# Shaping a minibinder against stage V sporulation protein G

The starting design was an 87-residue minibinder whose strands and loops lay against stage V sporulation protein G from Planctomycetota, or possibly one domain of it. All structures and binding effects described here were computed, and none was measured in a laboratory.

Target sequence: MQISEVRVKLVNNKDDRLKAFCSMTLDKEFVIRDIKIIEGIGGHFVAMPSRKMSDHCQKCSGKNHLRAKYCNNCGNLLSENRAKKDAKGRMKLHADVAHPINAECRQRIQDFIVAAFEEEIEKSKLPGYKPVEMDEPDDYIPEAV

Starting binder: GMTFAQVLREIADRLDNNQAVEVEITLEGLDEPTRYFIFVQDGILYVYDLDAVGGSSEEEYDLADPDFDELDKIEVTAVELLAEDAQ

The two are predicted to dock like this:
């Protein structure tokens, strides 16, 4: 598995610890989006995309908070204890959308993406810099027109 | 004892916007602590599991969201501050 491209969209607010959104293309064939670069205390690190777990109602497919007893859309009774636990038994409110499965892969991805971020920072210092566009309409279908 | 939700609330109350800590938190009934990077930005608490093997574990909490209180089901046995940044 080869990282064939990383695109980095820098965050404009200098005070944010979130420094960039990234996409990573694998083997020129598969893209992972919403990868984040975070400024830690000793340097930058990469966070893989995650989403807040929701409970889809079995009857109507409506999304509900994990604590809801009844569906907010149709009133159906929802099951208890819908939050997941990780391998250590900790309750999690979010689940990874995509992630490396071992530390060597995680380190390789982080090194590649942080290097691409540093290159984008240097490009941003040049006259005429245009930020990367990652949420362009080609991949986007508006919910409302 | 304190719950995980109570520990996270105390950390959040201590932090100004974009200030951060690294902490080690041990949960009751588990053998090993977890190292977290935690900061507050625009009223949202961000929590990153720094020791996740093979996966980043990002959690975002609106402390006013009732789903945050699910973390009251987990007891904490130890908290150790590892680092904090200057302003």
């Amino acid at each position: 598995m080869q990282i064939s491209e990383v695109r980095v969209k820098l965050v404009n607010n200098k005070d944010d610890r979130l420094k960039a959104f990234c996409s990573m293309t694998l083997d020129k064939e598969f893209v992972i989006r919403d990868i984040k670069i975070i400024e830690g205390i000793g340097g930058h690190f990469v966070a893989m995309p995650s989403r807040k777990m929701s409970d889809h109602c079995q009857k109507c497919s409506g999304k509900n908070h994990l604590r809801a007893k009844y569906c907010n859309n149709c009133g159906n009774l929802l099951s208890e204890n819908r939050a997941k636990k990780d391998a250590k038994g900790r309750m999690k409110l979010h689940a990874d959308v995509a992630h490396p499965i071992n530390a060597e892969c995680r380190q390789r991805i982080q090194d590649f993406i942080v290097a691409a971020f540093e290159e984008e920072i240097e490009k941003s210092k040049l006259p005429g810099y245009k930020p990367v566009e990652m949420d362009e309409p080609d991949d986007y279908i508006p919910e409302a027109v | 004892g304190m719950t995980f939700a109570q520990v996270l609330r105390e950390i959040a109350d201590r932090l100004d916007n974009n200030q951060a800590v690294e902490v080690e938190i041990t949960l009751e009934g588990l053998d090993e602590p977890t190292r977290y990077f935690i900061f507050v930005q625009d009223g949202i608490l961000y929590v990153y599991d720094l020791d996740a093997v093979g996966g980043s574990s990002e959690e975002e909490y609106d402390l006013a969201d009732p789903d945050f209180d699910e973390l009251d089901k987990i007891e904490v046995t130890a908290v150790e501050l590892l680092a904090e940044d200057a302003q």

Binder F37, Y48 and L50 rested on a largely hydrophobic target patch that included I38, I41, F45 and A47. Around it, acidic binder residues met basic target residues: D49 paired with R90, D85 with R17, and E58 and E60 with K36. Binder E59 hydrogen-bonded to the target backbone at L93 and H94.

Each candidate was made by mutating the template, meaning the best binder so far, and was then compared with it.

## The binder's sheet and the target's K88–R90 loop

The first candidate combined L30->M and D49->A. L30 had packed against target K88, and D49 had formed a salt bridge with target R90. The pair was predicted to bind more weakly. Neither new side chain kept a steady contact with the target. Losing the charge pair was a plausible cause, although the two mutations were not separated.

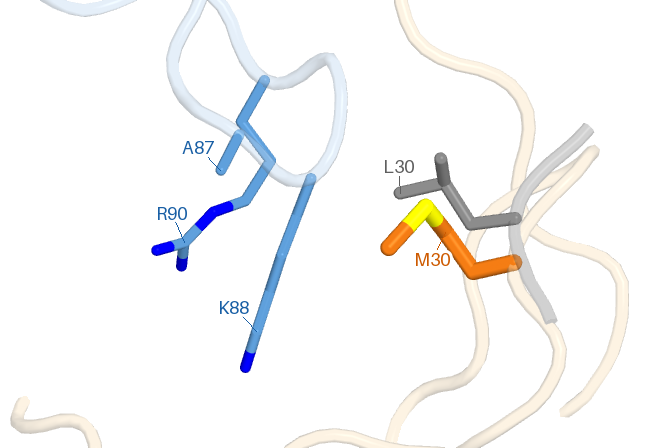
L30->M beside target A87, K88 and R90, with the old side chain in gray, the new one in orange and target residues in blue. These views use one predicted model apiece and draw its polar contacts as dashes; the description keeps to bonds found in a majority of the models.

L27->F enlarged a side chain that lay against target R90. Predicted binding stayed about the same, and the template was retained. The phenylalanine also packed on R90, suggesting that either hydrophobic residue could serve there.

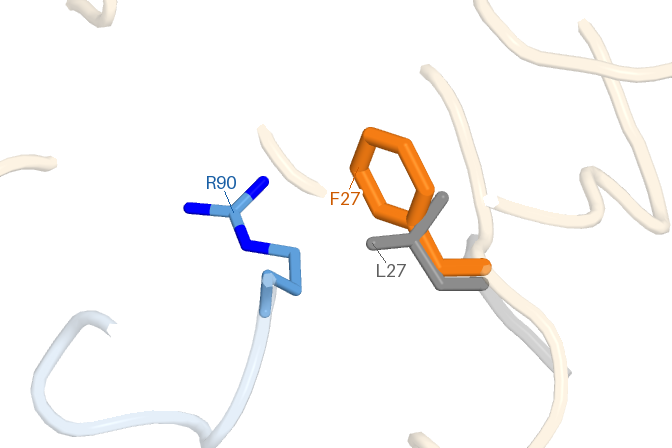
L27->F with target R90.

Next, A20->F was paired with D49->Q, replacing an alanine that touched target R17 and the aspartate that bridged to target R90. This candidate was predicted to bind far more weakly. No reliable bound arrangement emerged, so its contacts could not be read. Added bulk at 20, lost charge at 49, or both might have been responsible.

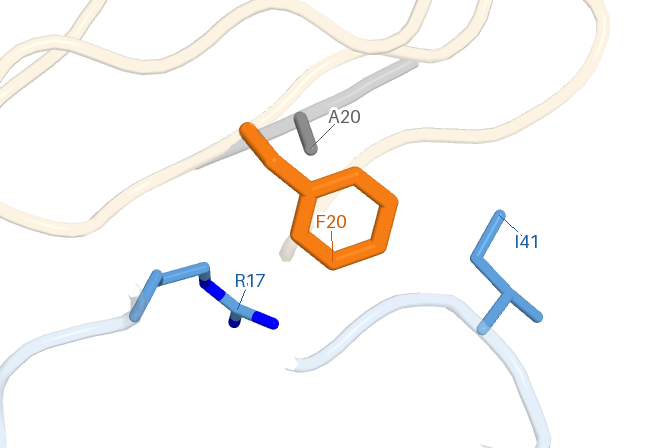
A20->F with target R17 and I41.

Y48->L and E70->Q altered a tyrosine that covered target I38, F45 and A47 and a glutamate that paired with target R67. The prediction was for weaker binding. Leucine reached only F45, while glutamine left R67 and merely brushed target N81 and M91. Reduced hydrophobic coverage and the missing salt bridge could each have contributed.

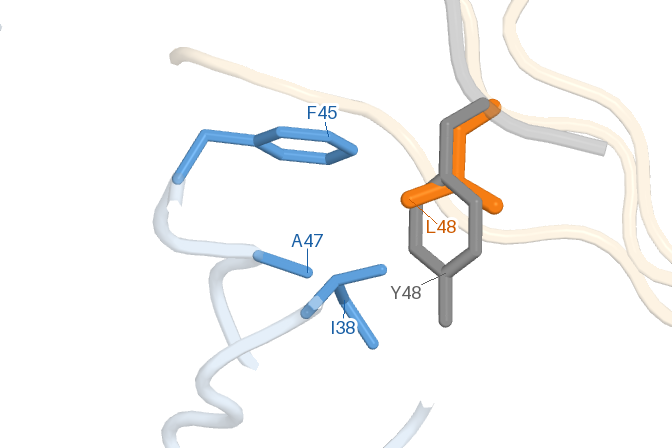
Y48->L with target I38, F45 and A47.

## The binder's loops and the edge near target R17

S57->Q lengthened a loop residue that had only grazed target K92 and D96. It was predicted to bind more tightly and became the template. The glutamine itself made just light contact with target H94 and D96, which did little to explain the gain. Elsewhere, binder F4 settled on target R90, and binder T34 and D49 engaged target K88, while some contacts of binder Y61 and D67 disappeared. The benefit may have come from a shift in how the binder sat.

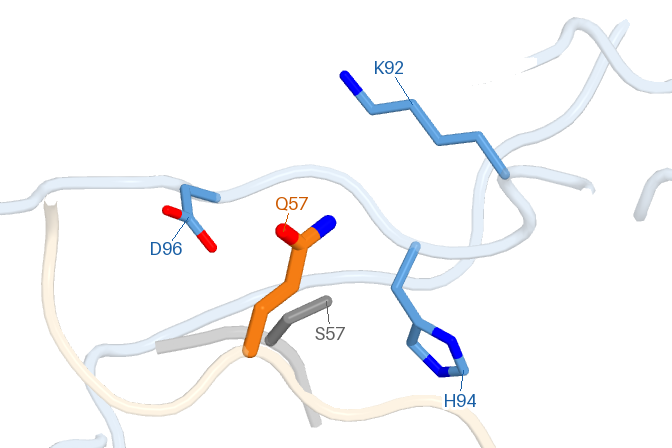
S57->Q with target K92, H94 and D96.

In this new template, binder D65 formed a salt bridge with target R67. D65->V, which removed that charge, was predicted to bind much more weakly. The complex could not be modelled with confidence. A branched hydrocarbon cannot pair with arginine and might also have distorted the loop.

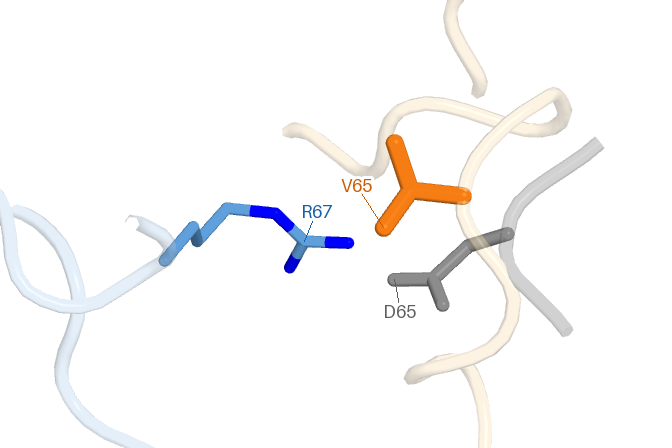
D65->V with target R67.

A20->W put the largest side chain where alanine now lightly touched target R17 and I41. Far weaker binding was predicted. Tryptophan packed against both residues, but binder F37 lost its contact with I41. The ring probably crowded a neighbor that already fitted, a reminder that a new contact can cost an existing one.

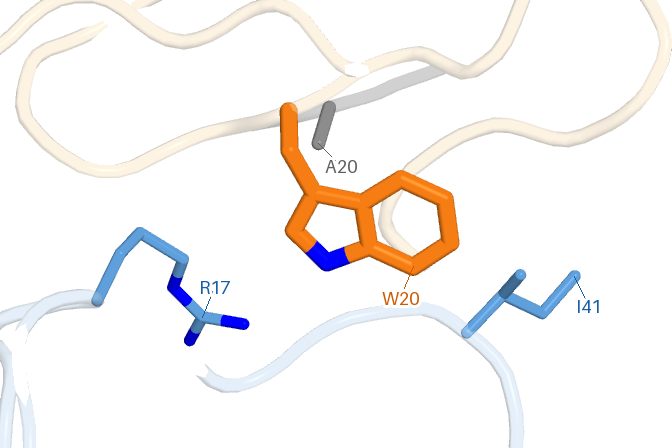
A20->W with target R17 and I41.

With D85->Y, the binder gave up the aspartate paired with target R17. The candidate was predicted to bind more weakly. Tyrosine lay against target I41 instead, and binder L50 lost a backbone hydrogen bond to target R106. The added packing apparently did not repay the lost polar interactions.

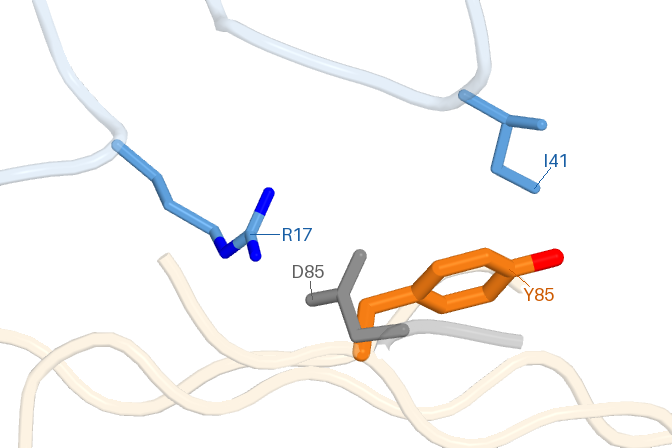
D85->Y with target R17 and I41.

G54->Y and G55->R replaced adjacent glycines, the first skimming target M48, H99 and P100 and the second target R106. Together they were predicted to bind far more weakly. Tyrosine packed on target H99 and arginine on target D96, but the arginine also came close to the positive charge of target R90. Repulsion was one possible cause. Another was strain, since glycine permits backbone shapes that other residues resist.

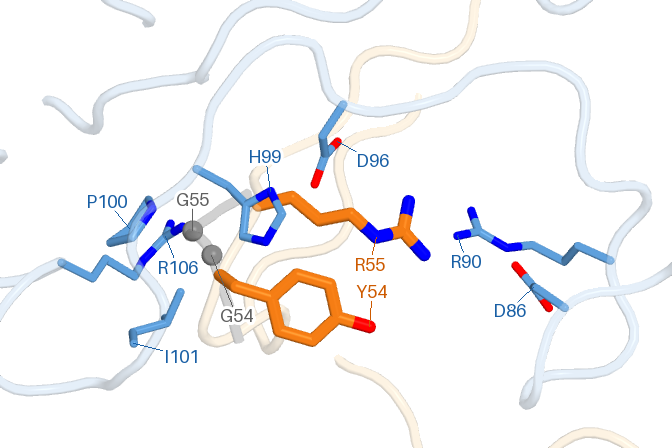
G55->R and G54->Y with target D86, R90, D96, H99, P100, I101 and R106.

D85->Y was then tried with D67->Y, exchanging the aspartates that bridged to target R17 and K69, respectively. Predicted binding was much weaker than the template's. Y67 packed on K69, while Y85 lay against target R17, E39 and I41 and hydrogen-bonded to E39. Both salt bridges were gone. As with D85->Y alone, aromatic packing seemed a poor substitute for complementary charge.

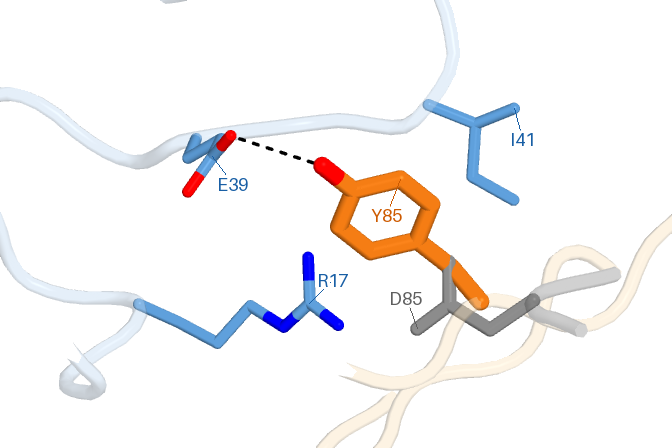
D85->Y with target R17, E39 and I41.

A20->V modestly enlarged the alanine beside target R17 and I41. This left predicted binding essentially unchanged, and the mutation was not kept. Valine packed on both residues, while binder F37 lost touch with R17. Taken with the tryptophan and phenylalanine candidates, this suggested room for a small side chain but not a large ring.

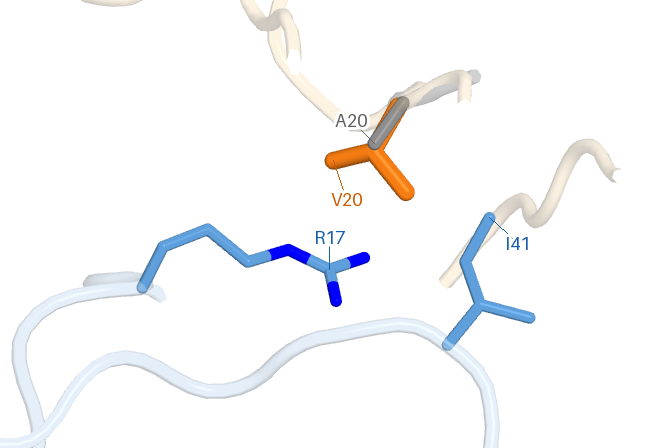
A20->V with target R17 and I41.

## Peripheral contacts along the interface

L30->F replaced the leucine resting on target K88. The candidate was predicted to bind about as tightly as the template, which stayed in place. Phenylalanine preserved the packing, although binder D49 lost its salt bridge to K88. The larger ring appeared to offer no net advantage.

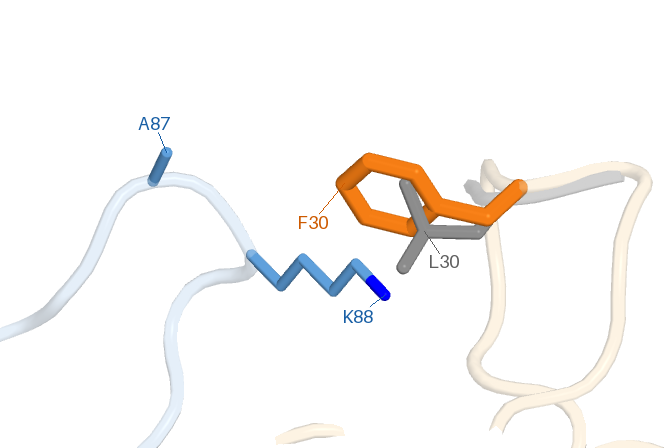
L30->F with target A87 and K88.

V53->E and D65->H changed a valine that packed on target I101 and the aspartate paired with target R67. Weaker binding was predicted for the combination. Glutamate only grazed target R106, and histidine found no stable partner. Either loss could have mattered, though the result agreed with D65->V in pointing to a preference for negative charge at 65.

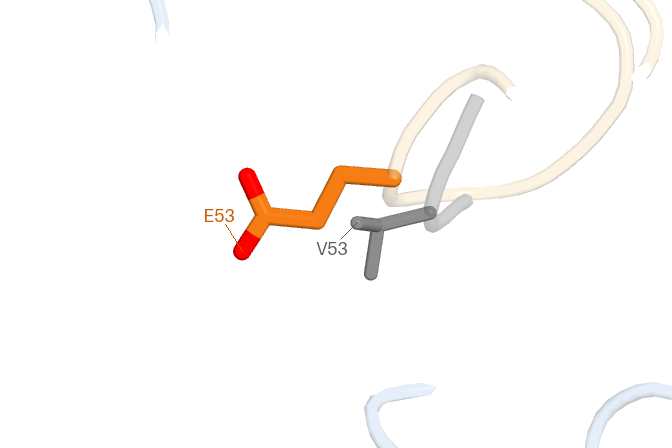
V53->E, with the old binder laid onto the new pose and no target residue near enough to be drawn.

E22->K reversed the charge of a strand residue that had only slight contact with target I41. It was predicted to bind far more weakly. Lysine brushed I41 in much the same way, so local contacts gave no explanation. Farther off, the binder lost the pairing of D67 with target K69, along with packing on target R67. Adding positive charge may have been unfavorable against this basic surface.

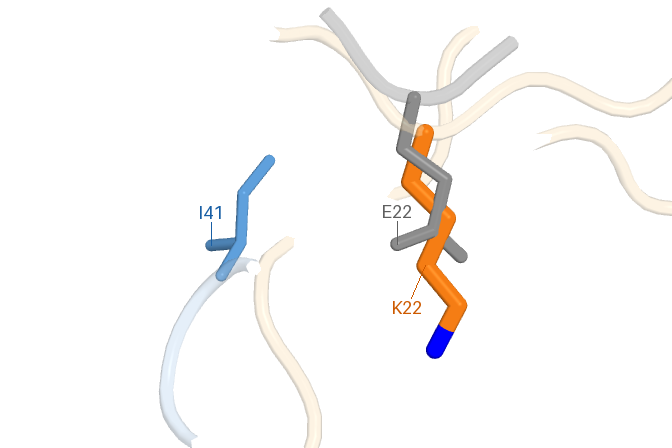
E22->K with target I41.

## Around the target's M91–P100 stretch

L71->M swapped a branched side chain lying on target R67 for a longer, more flexible one. This candidate was predicted to bind more tightly and took over as the template, carrying S57->Q with it. Methionine kept the R67 contact and also reached target M91. The likely gain was extra hydrophobic packing without displacing an existing partner.

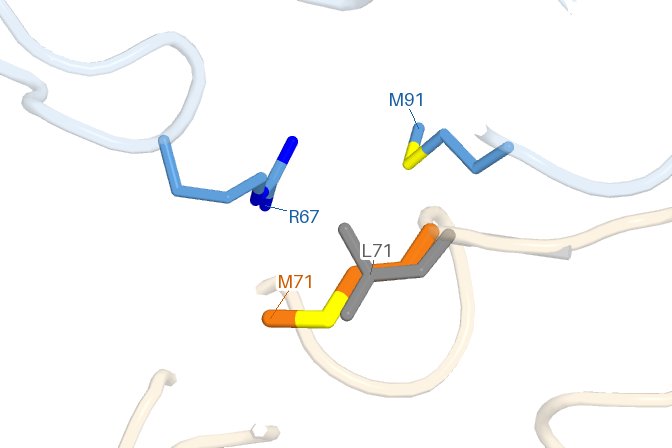
L71->M with target R67 and M91.

G54->M added a side chain to the glycine near target M48, H99 and P100. The mutant was predicted to bind more weakly. Methionine only grazed target M48, P100 and R106. Meanwhile, binder D49 lost its salt bridge with target R90, and binder M71 and D72 lost contacts with target M91. Consistent with the earlier tyrosine, bulk at 54 seemed to disturb the fit.

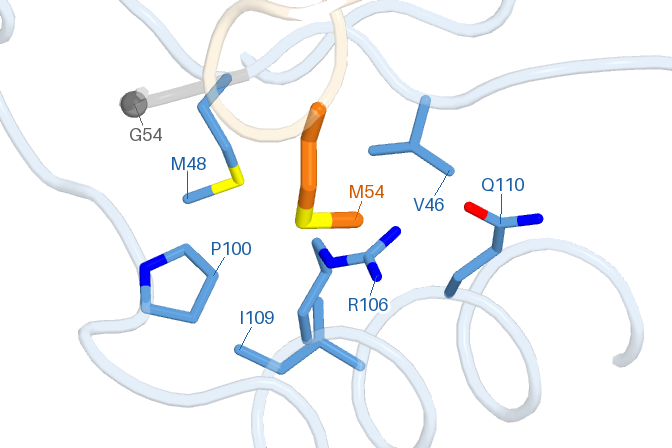
G54->M, with the old binder laid onto the new pose, near target V46, M48, P100, R106, I109 and Q110.

E59->Q and E60->R changed neighboring glutamates in a binder strand. E59 had packed against and hydrogen-bonded to target L93 and H94, while E60 had come to pair with target K52 and rest on H94. Tighter binding was predicted, and both mutations entered the template.

Q59 preserved the hydrogen bonds to the target backbone. R60 gave up the salt bridge but hydrogen-bonded to H94 through both its backbone and its side chain. Nearby, the backbones of binder G55 and Q57 gained hydrogen bonds to target D96, and that of binder D51 to target R106. This broader network probably outweighed the lost charge pair, although neither mutation could be credited alone.

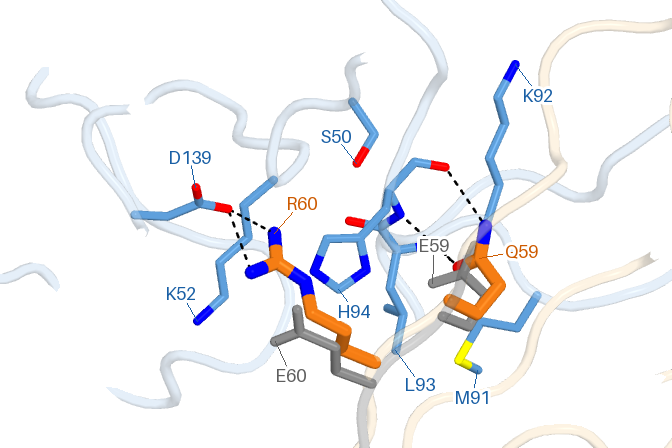
E59->Q and E60->R with target S50, K52, M91, K92, L93, H94 and D139.

## The resulting binder and what the target favors

The best design carried S57->Q, E59->Q, E60->R and L71->M. It was predicted to bind far more tightly than the starting design, with a confidently modelled interface.

Final binder: GMTFAQVLREIADRLDNNQAVEVEITLEGLDEPTRYFIFVQDGILYVYDLDAVGGSQEQRYDLADPDFDEMDKIEVTAVELLAEDAQ

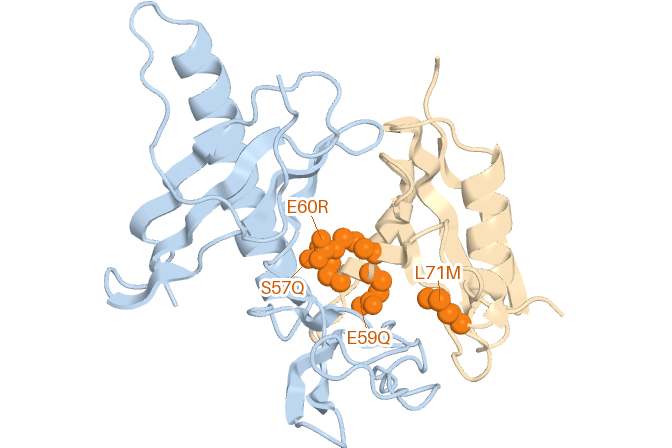
The final complex, with the target in pale blue, the binder in pale orange and the side chains changed from the start as orange spheres.

The predictions favored a hydrophobic center ringed by well-placed charges. Binder F37, Y48 and L50 covered the patch around target F45, though only Y48 was varied, and never alone. Aspartates were favored at binder 65, facing target R67, and at 85, facing target R17. Paired mutations suggested the same for binder 49, against target K88 and R90, and for 67, against target R67 and K69.

Along target L93 to D96, the predictions favored hydrogen bonding, with glutamine at binder 57 and the glutamine–arginine pair at 59 and 60. Methionine at binder 71 suited the space between target R67 and M91. Binder positions 27 and 30 accepted leucine or phenylalanine, and 20 accepted alanine or valine.

The changes to avoid were large rings at binder 20, bulky replacements in the glycine pair at 54 and 55, lysine at 22, and trading the aspartates' salt bridges for packing. Charge preferences depended on position, and a larger side chain tended to help predicted binding only when its neighbors could still make good contacts of their own.